Scientist: How can a small helical protein cover greasy side chains while accommodating the charges among them? That is the problem this site poses on a SKP1-like protein from Pooideae, possibly one domain of it.

The target: MAEAEADKMLTLLSSDGVTFDVKESVAMESQTIKNMIDEGCTGIIPLPNVSSKILALVNEYCSKHVLARAAAGADGDAPADATAPTSKAADDELESFDAGFVKVDQTILFELILAANYLDIKGLLDLTCQAVADIIKEKTPEEIRKVFNIENDFSEEEEAAVRRENQWAFE

The starting 65-residue minibinder: SKKERRKLRILIDEMEFFTQQLIKRKEKRLGRPLTKEEIEQVKQKVQQYLNIFMLIYKFLVKQDQ

This is the structural model for those sequences.
Amino acid sequence: MAEAEADKMLTLLSSDGVTFDVKESVAMESQTIKNMIDEGCTGIIPLPNVSSKILALVNEYCSKHVLARAAAGADGDAPADATAPTSKAADDELESFDAGFVKVDQTILFELILAANYLDIKGLLDLTCQAVADIIKEKTPEEIRKVFNIENDFSEEEEAAVRRENQWAFE
Amino acid sequence: SKKERRKLRILIDEMEFFTQQLIKRKEKRLGRPLTKEEIEQVKQKVQQYLNIFMLIYKFLVKQDQ
């Protein structure tokens, strides 16, 4: 059975009480879950900071990346000339997945950032942080506040304090 | 880039003062002081935004290296 060693299942429990059965290889994309397993955690792994909606998305990301990594290794060749067209096609597919994955509401992006940080999934954290950075690249701070529903209601004294603390950012 | 980091730093520092303004705004709207639990909920929401922007800020610092 080709998947016997990689098919051990774990049960994750979301903050809202939903369970998810995932392959151990998918769960191990999270350094946080990996550490829990290494410390002897068995049975259900509680994730009190991650809702079921967000955990489903996290599992989708991790599954896709684990499958893509396994497919690259299953081709079994390292020669650049033999793998370049296939490797490029696989890289393009994963890039397309990632691009579509972050085409979501900004609220979901924020929740994904928090989940990726809590679960210590570097690729997901980088992807979601880049997505938000792209949003802010073409916007002023005022425009960013509107997109994220953040309103500046500071007094003159509070604005002066913010300005003093940010002088390094103004150069 | 430094430009994106600067925008984000301004927002981060604004979020550190945002809790007091949200509390005042909610108290004005309700016509009463907030309860301890209501204040804690405001603090938690502001802290979540602060955490998010700090993570993006750190990401941008690493990207610029």
């Amino acid at each position: 059975m080709a998947e016997a060693e990689a098919d051990k299942m774990l049960t994750l429990l979301s903050s809202d009480g939903v369970t998810f059965d995932v392959k151990e290889s998918v769960a191990m994309e999270s350094q946080t879950i990996k550490n829990m397993i290494d410390e002897g955690c068995t049975g259900i792994i509680p994730l009190p900071n991650v809702s079921s909606k967000i955990l489903a998305l996290v599992n989708e990301y991790c599954s896709k990346h684990v499958l893509a990594r396994a497919a690259a290794g299953a081709d079994g060749d390292a020669p650049a000339d033999a793998t370049a067209p296939t490797s490029k096609a696989a890289d393009d597919e994963l890039e397309s997945f990632d691009a579509g994955f972050v085409k979501v509401d900004q609220t979901i992006l924020f929740e994904l950032i928090l989940a990726a940080n809590y679960l210590d999934i570097k690729g997901l954290l980088d992807l979601t942080c880049q997505a938000v950075a792209d949003i802010i690249k073409e916007k002023t701070p005022e425009e960013i506040r509107k997109v994220f529903n953040i309103e500046n209601d500071f007094s003159e004294e509070e604005e002066a304090a913010v300005r003093r603390e940010n002088q390094w950012a103004f150069e | 880039s430094k430009k994106e980091r600067r925008k984000l730093r301004i927002l981060i520092d604004e979020m550190e003062f945002f809790t007091q303004q949200l509390i005042k705004r909610k108290e004005k709207r309700l016509g009463r002081p907030l309860t301890k639990e209501e204040i804690e909920q405001v603090k938690q929401k502001v802290q979540q935004y602060l955490n998010i922007f700090m993570l993006i800020y750190k990401f941008l610092v690493k990207q610029d290296q």

Colleague: All structures and outcomes here are computed, not measured. Residues numbered above 100 are the target's; the others we discuss are the binder's. Binder helix 1 meets the stretch from I136 to E171, helix 2 lies by D153 and F154, and helix 3 covers a hydrophobic patch including F110, I113 and F148.

Scientist: Is D13M+Q20K+Q48V+F59M predicted to be a stronger binder?

Colleague: No, much weaker. In helix 3, M59 keeps C129 and Q130 but loses the ring's contact with D126. M13 trades N166 for V162. No single swap can be blamed.

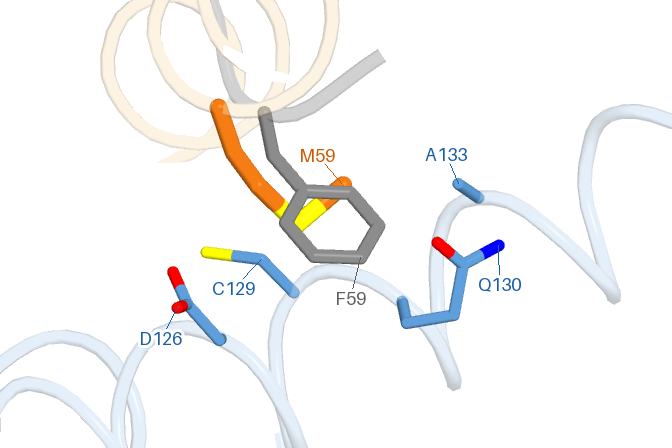
F59M near target D126, C129 and Q130, with the old side chain gray, the new orange and target residues blue. Dashes in these pictures mark polar contacts in a single prediction; a bond that most other predictions lack is treated as absent in the text.

Scientist: If we make R6V+K7W+F59I+Q63N, do we lose predicted affinity?

Colleague: Yes, it falls sharply, and the candidate cannot be placed reliably. Removing R6's salt bridge to E171 and K7's hydrogen bonds to the target backbone may contribute.

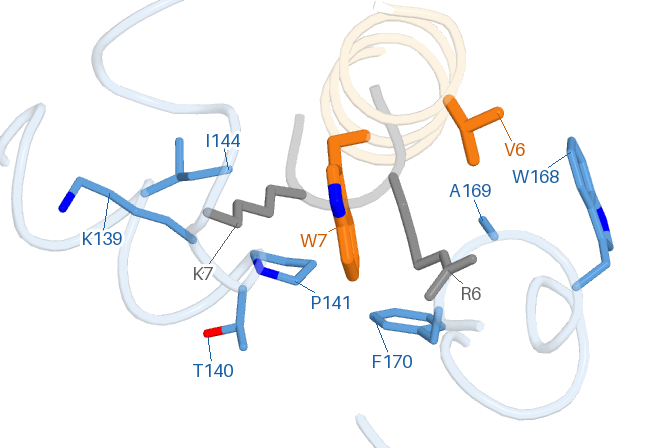
K7W and R6V near target K139, P141 and A169.

Scientist: Does L11V+Q21R+T35S+I56V weaken the modelled interaction?

Colleague: No, it is essentially unaffected. The smaller valines give up R145 and I113 but retain nonpolar partners, I144 for V11 and V132 for V56. R21 still meets F154. The start remains the incumbent, our best so far.

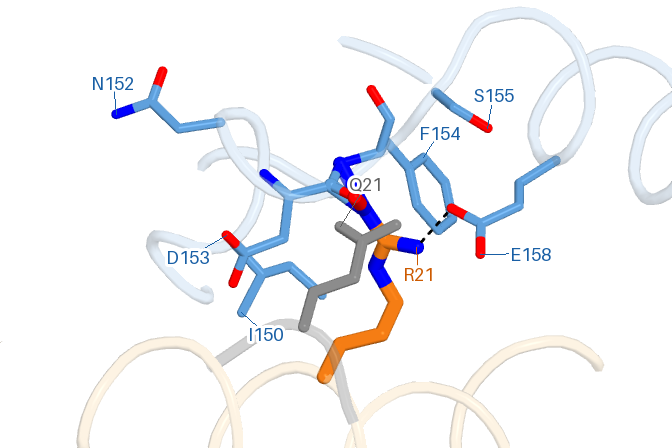
Q21R near target D153, F154 and E158.

Scientist: With L11I+I56R+F59L, is the binder expected to hold on any differently?

Colleague: Yes, it loses much of its hold, leaving no dependable structure. I56 sits against I113, C129 and V132, where burying arginine's charge is probably costly.

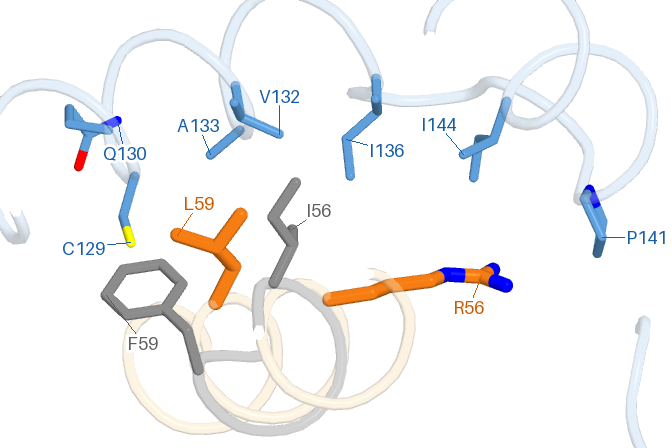
I56R and F59L near target C129, Q130 and V132.

Scientist: Is R6E+K7L+E14L+Y57L a stronger binder in the predictions?

Colleague: No, far weaker, with its placement uncertain. Leucine cannot reproduce E14's salt bridge to R145 or K7's hydrogen bonds, and E6 might repel E171.

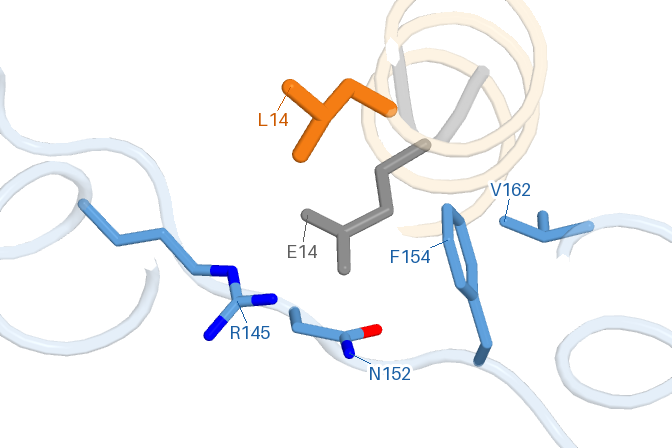
E14L, laid onto the earlier pose, near target R145 and F154.

Scientist: Does making R9W+L11Y+N51I+F59K cost computed affinity?

Colleague: Yes, a great deal. The binder shifts: position 9 leaves W168, and position 11 leaves I144 and R145, perhaps because tyrosine is too bulky. K59 loses D126, although I51 settles against L114.

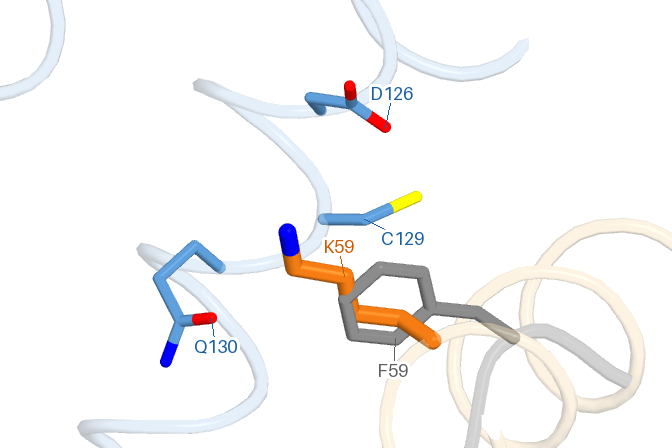
F59K near target D126, C129 and Q130.

Scientist: Does R9V+L55F+L60T weaken the predicted interaction?

Colleague: Yes, severely. Phenylalanine may crowd L55's space beside I113 and N117, but without a trustworthy arrangement, contacts cannot settle the cause.

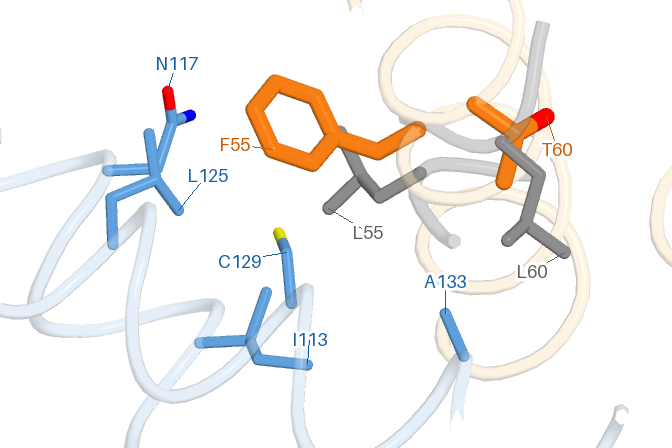
L55F and L60T near target I113, N117 and A133.

Scientist: If we swap in K7F+I10S+D13L+Y57M, does the modelled hold change?

Colleague: Yes, it loosens. The binder moves, and helix 1 loses K7's bonds to the target backbone, I10's contact with F170 and D13's with N166. None of the replacements finds a steady partner.

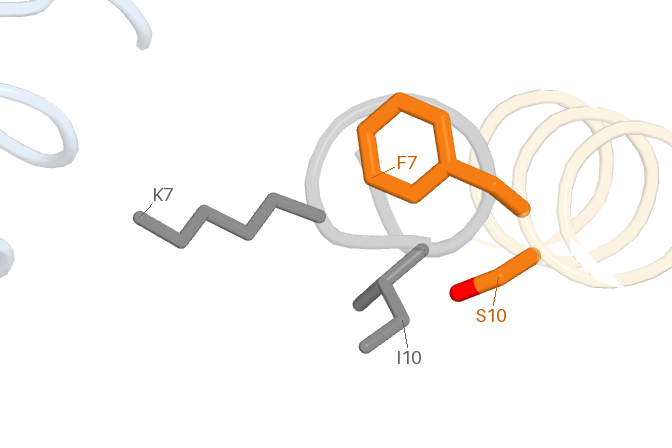
K7F and I10S, with the old binder laid onto the new pose and no target residue close enough to draw.

Scientist: Is E4L+E14Q+Q21R+Y49Q expected to bind more strongly?

Colleague: Yes, and it becomes the incumbent. L4 adds A133 to its neighbours I136 and K137, plausibly suiting a nonpolar side chain. Q14 hydrogen-bonds to R145 in place of the salt bridge, while R21 pairs with acidic D153 and E158. Q21R also appears in an earlier, neutral candidate without those bridges, so context may matter.

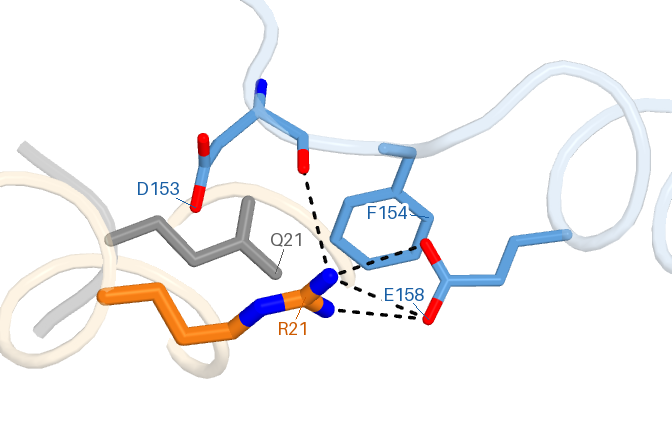
Q21R near target D153, F154 and E158, with the old binder laid onto the new pose.

Scientist: If we add K7H+R9L+I39K+F53L, do we lose predicted affinity?

Colleague: No, we gain it, and these swaps carry forward. H7 drops the bond to K137's backbone, keeps the one to K139's and rests against P141. L53 retains F148, which I52 and I56 now also reach, suggesting helix 3 repacks. Positions 9 and 39 have no steady target partner.

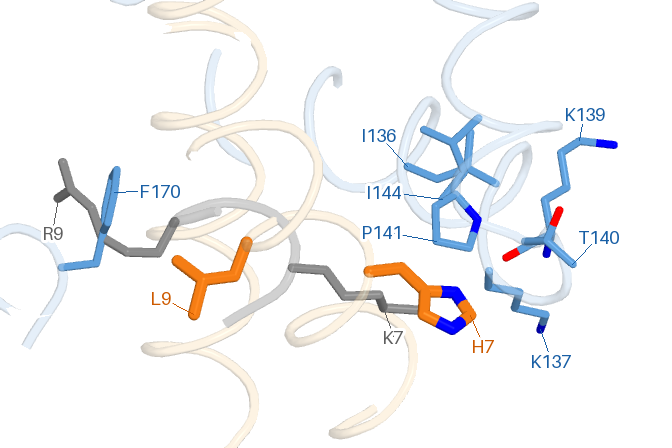
K7H and R9L near target K139, P141 and F170.

Scientist: Does L4Y+D13P+K62A+Q63L weaken the computed interaction?

Colleague: Yes. Y4 loses A133 and I136, and L63 cannot make glutamine's hydrogen bond to Q130. Proline may also strain helix 1.

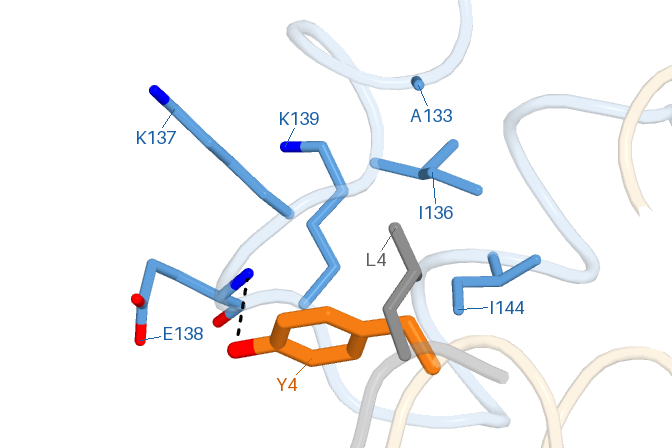
L4Y near target A133, I136 and K137.

Scientist: With R21I+R25H+Q49N, is the predicted grip any different?

Colleague: Yes, it weakens. I21 touches F154 and V162, and H25 meets F154, but that packing apparently fails to replace R21's salt bridges to D153 and E158.

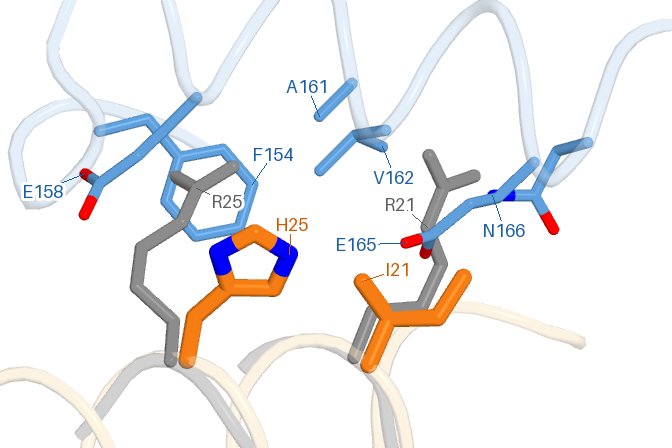
R21I and R25H near target F154, E158 and V162, with the old binder laid onto the new pose.

Scientist: Is R6A+F18L+I56V a stronger binder, as modelled?

Colleague: Yes, and it is the new incumbent. R6 has no steady partner by this stage, whereas little A6 nestles against A169 and F170, and K2 reaches E171. That may outweigh L18's looser contact around I150 and position 56's loss of I113 and F148.

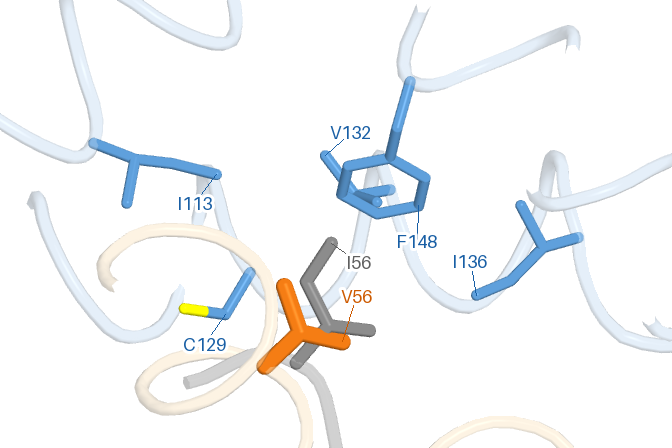
I56V near target I113, V132 and F148.

Scientist: If we make Q14N+I52V+F59Y, does computed affinity drop?

Colleague: Yes, it falls, although V52 keeps its partners and Y59 adds a hydrogen bond to Q130. The shorter N14 misses V162, and H7 and Q49 lose their bonds to the target backbone, which may matter more.

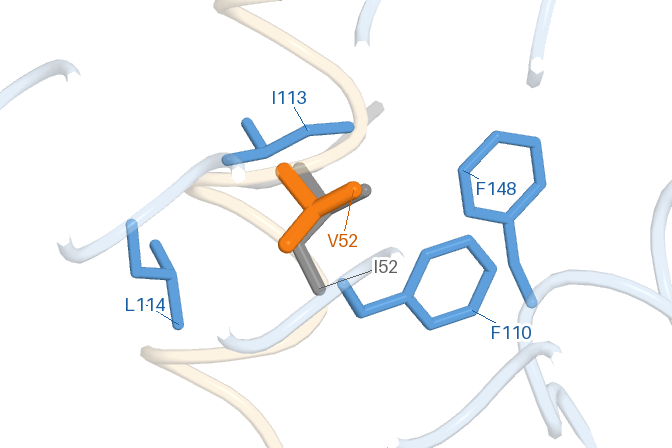
I52V near target F110, L114 and F148.

Scientist: Is L9F+L22A+L55H+L60V expected to weaken the interaction?

Colleague: Yes, greatly. Position 22 loses E151 and Q49 loses I150, yet F9 gains contact with W168 and H55 hydrogen-bonds to N117. The contacts do not explain so large a drop.

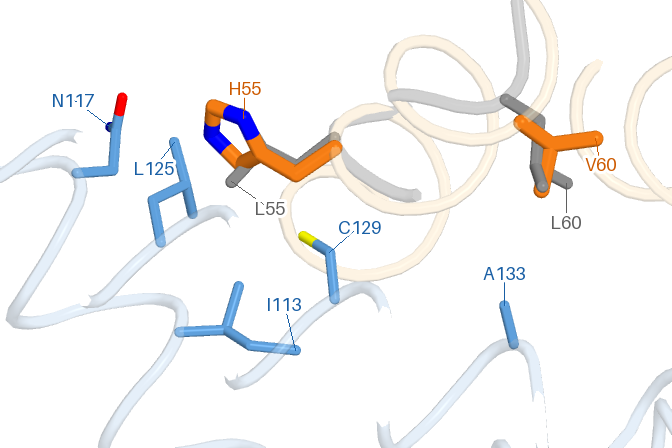
L55H and L60V near target I113, N117 and A133.

Scientist: Does swapping in L4Q+A6R+R21E alter the modelled hold?

Colleague: Yes, it is far weaker. Q4 trades leucine's packing for a bond to A133's backbone, and position 6 leaves A169 and F170. E21 loses the salt bridge to D153 and probably repels that acidic patch.

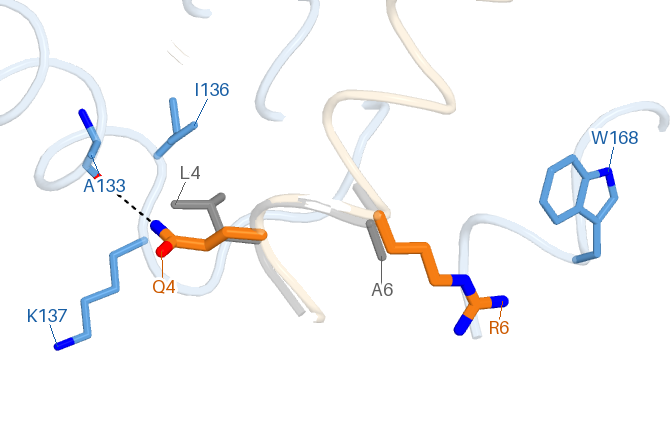
L4Q and A6R near target A133, I136 and W168, with the old binder laid onto the new pose.

Scientist: Is A6R+H7A+N51Q+V56I predicted to bind more strongly?

Colleague: No, about as well, so the incumbent stays. A7 loses the K139 bond and F170, perhaps offset by R6 bonding to N166, Q51 meeting L114, and I56 regaining I113 and F148.

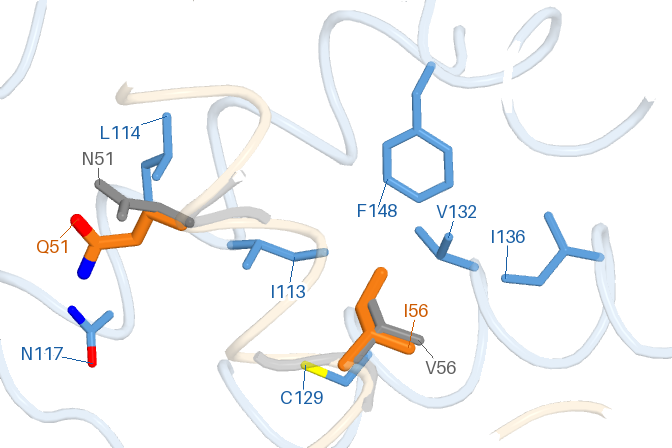
V56I and N51Q near target I113, L114 and F148.

Scientist: Which design is best overall?

Colleague: The one combining E4L+E14Q+Q21R+Y49Q, K7H+R9L+I39K+F53L and R6A+F18L+I56V. It is predicted to bind far better than the start, with a confidently modelled interface.

Its sequence: SKKLRAHLLILIDQMEFLTQRLIKRKEKRLGRPLTKEEKEQVKQKVQQQLNILMLVYKFLVKQDQ

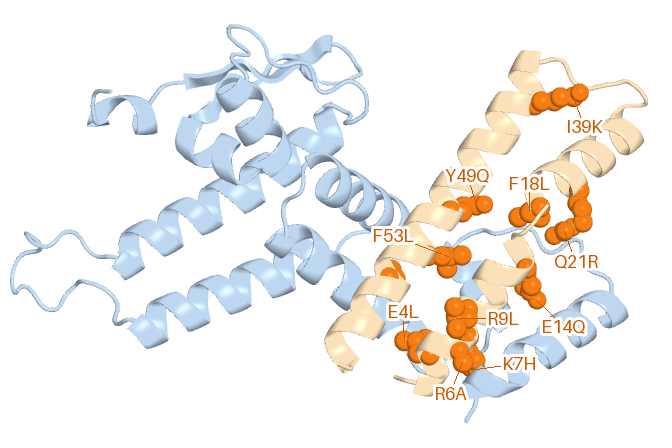
The final complex, target pale blue and binder pale orange, with side chains that differ from the start as orange spheres.

Scientist: What does this target want from a binder?

Colleague: Because the swaps come in groups, individual preferences are inferences. On helix 3, the predictions favor aliphatic side chains at 52, 53, 55 and 56 against F110, I113, L114, V132 and F148, with isoleucine or valine serving at 56. F59 lies across D126, C129 and Q130, and Q63 hydrogen-bonds to Q130.

On helix 1, they favor nonpolar L4, L8, I10 and L11 against I136, I144 and F170, and glutamine's reach at 14. A6 and H7 suit the best design, though neither appears indispensable. On helix 2, they favor positive charge, especially R21 facing D153.

They disfavor candidates with charge at 56, an acidic or greasy residue at 21, rings at 4, 11 or 55, or proline in helix 1. Every candidate replacing F59 also fares worse, so the predictions favor keeping that phenylalanine.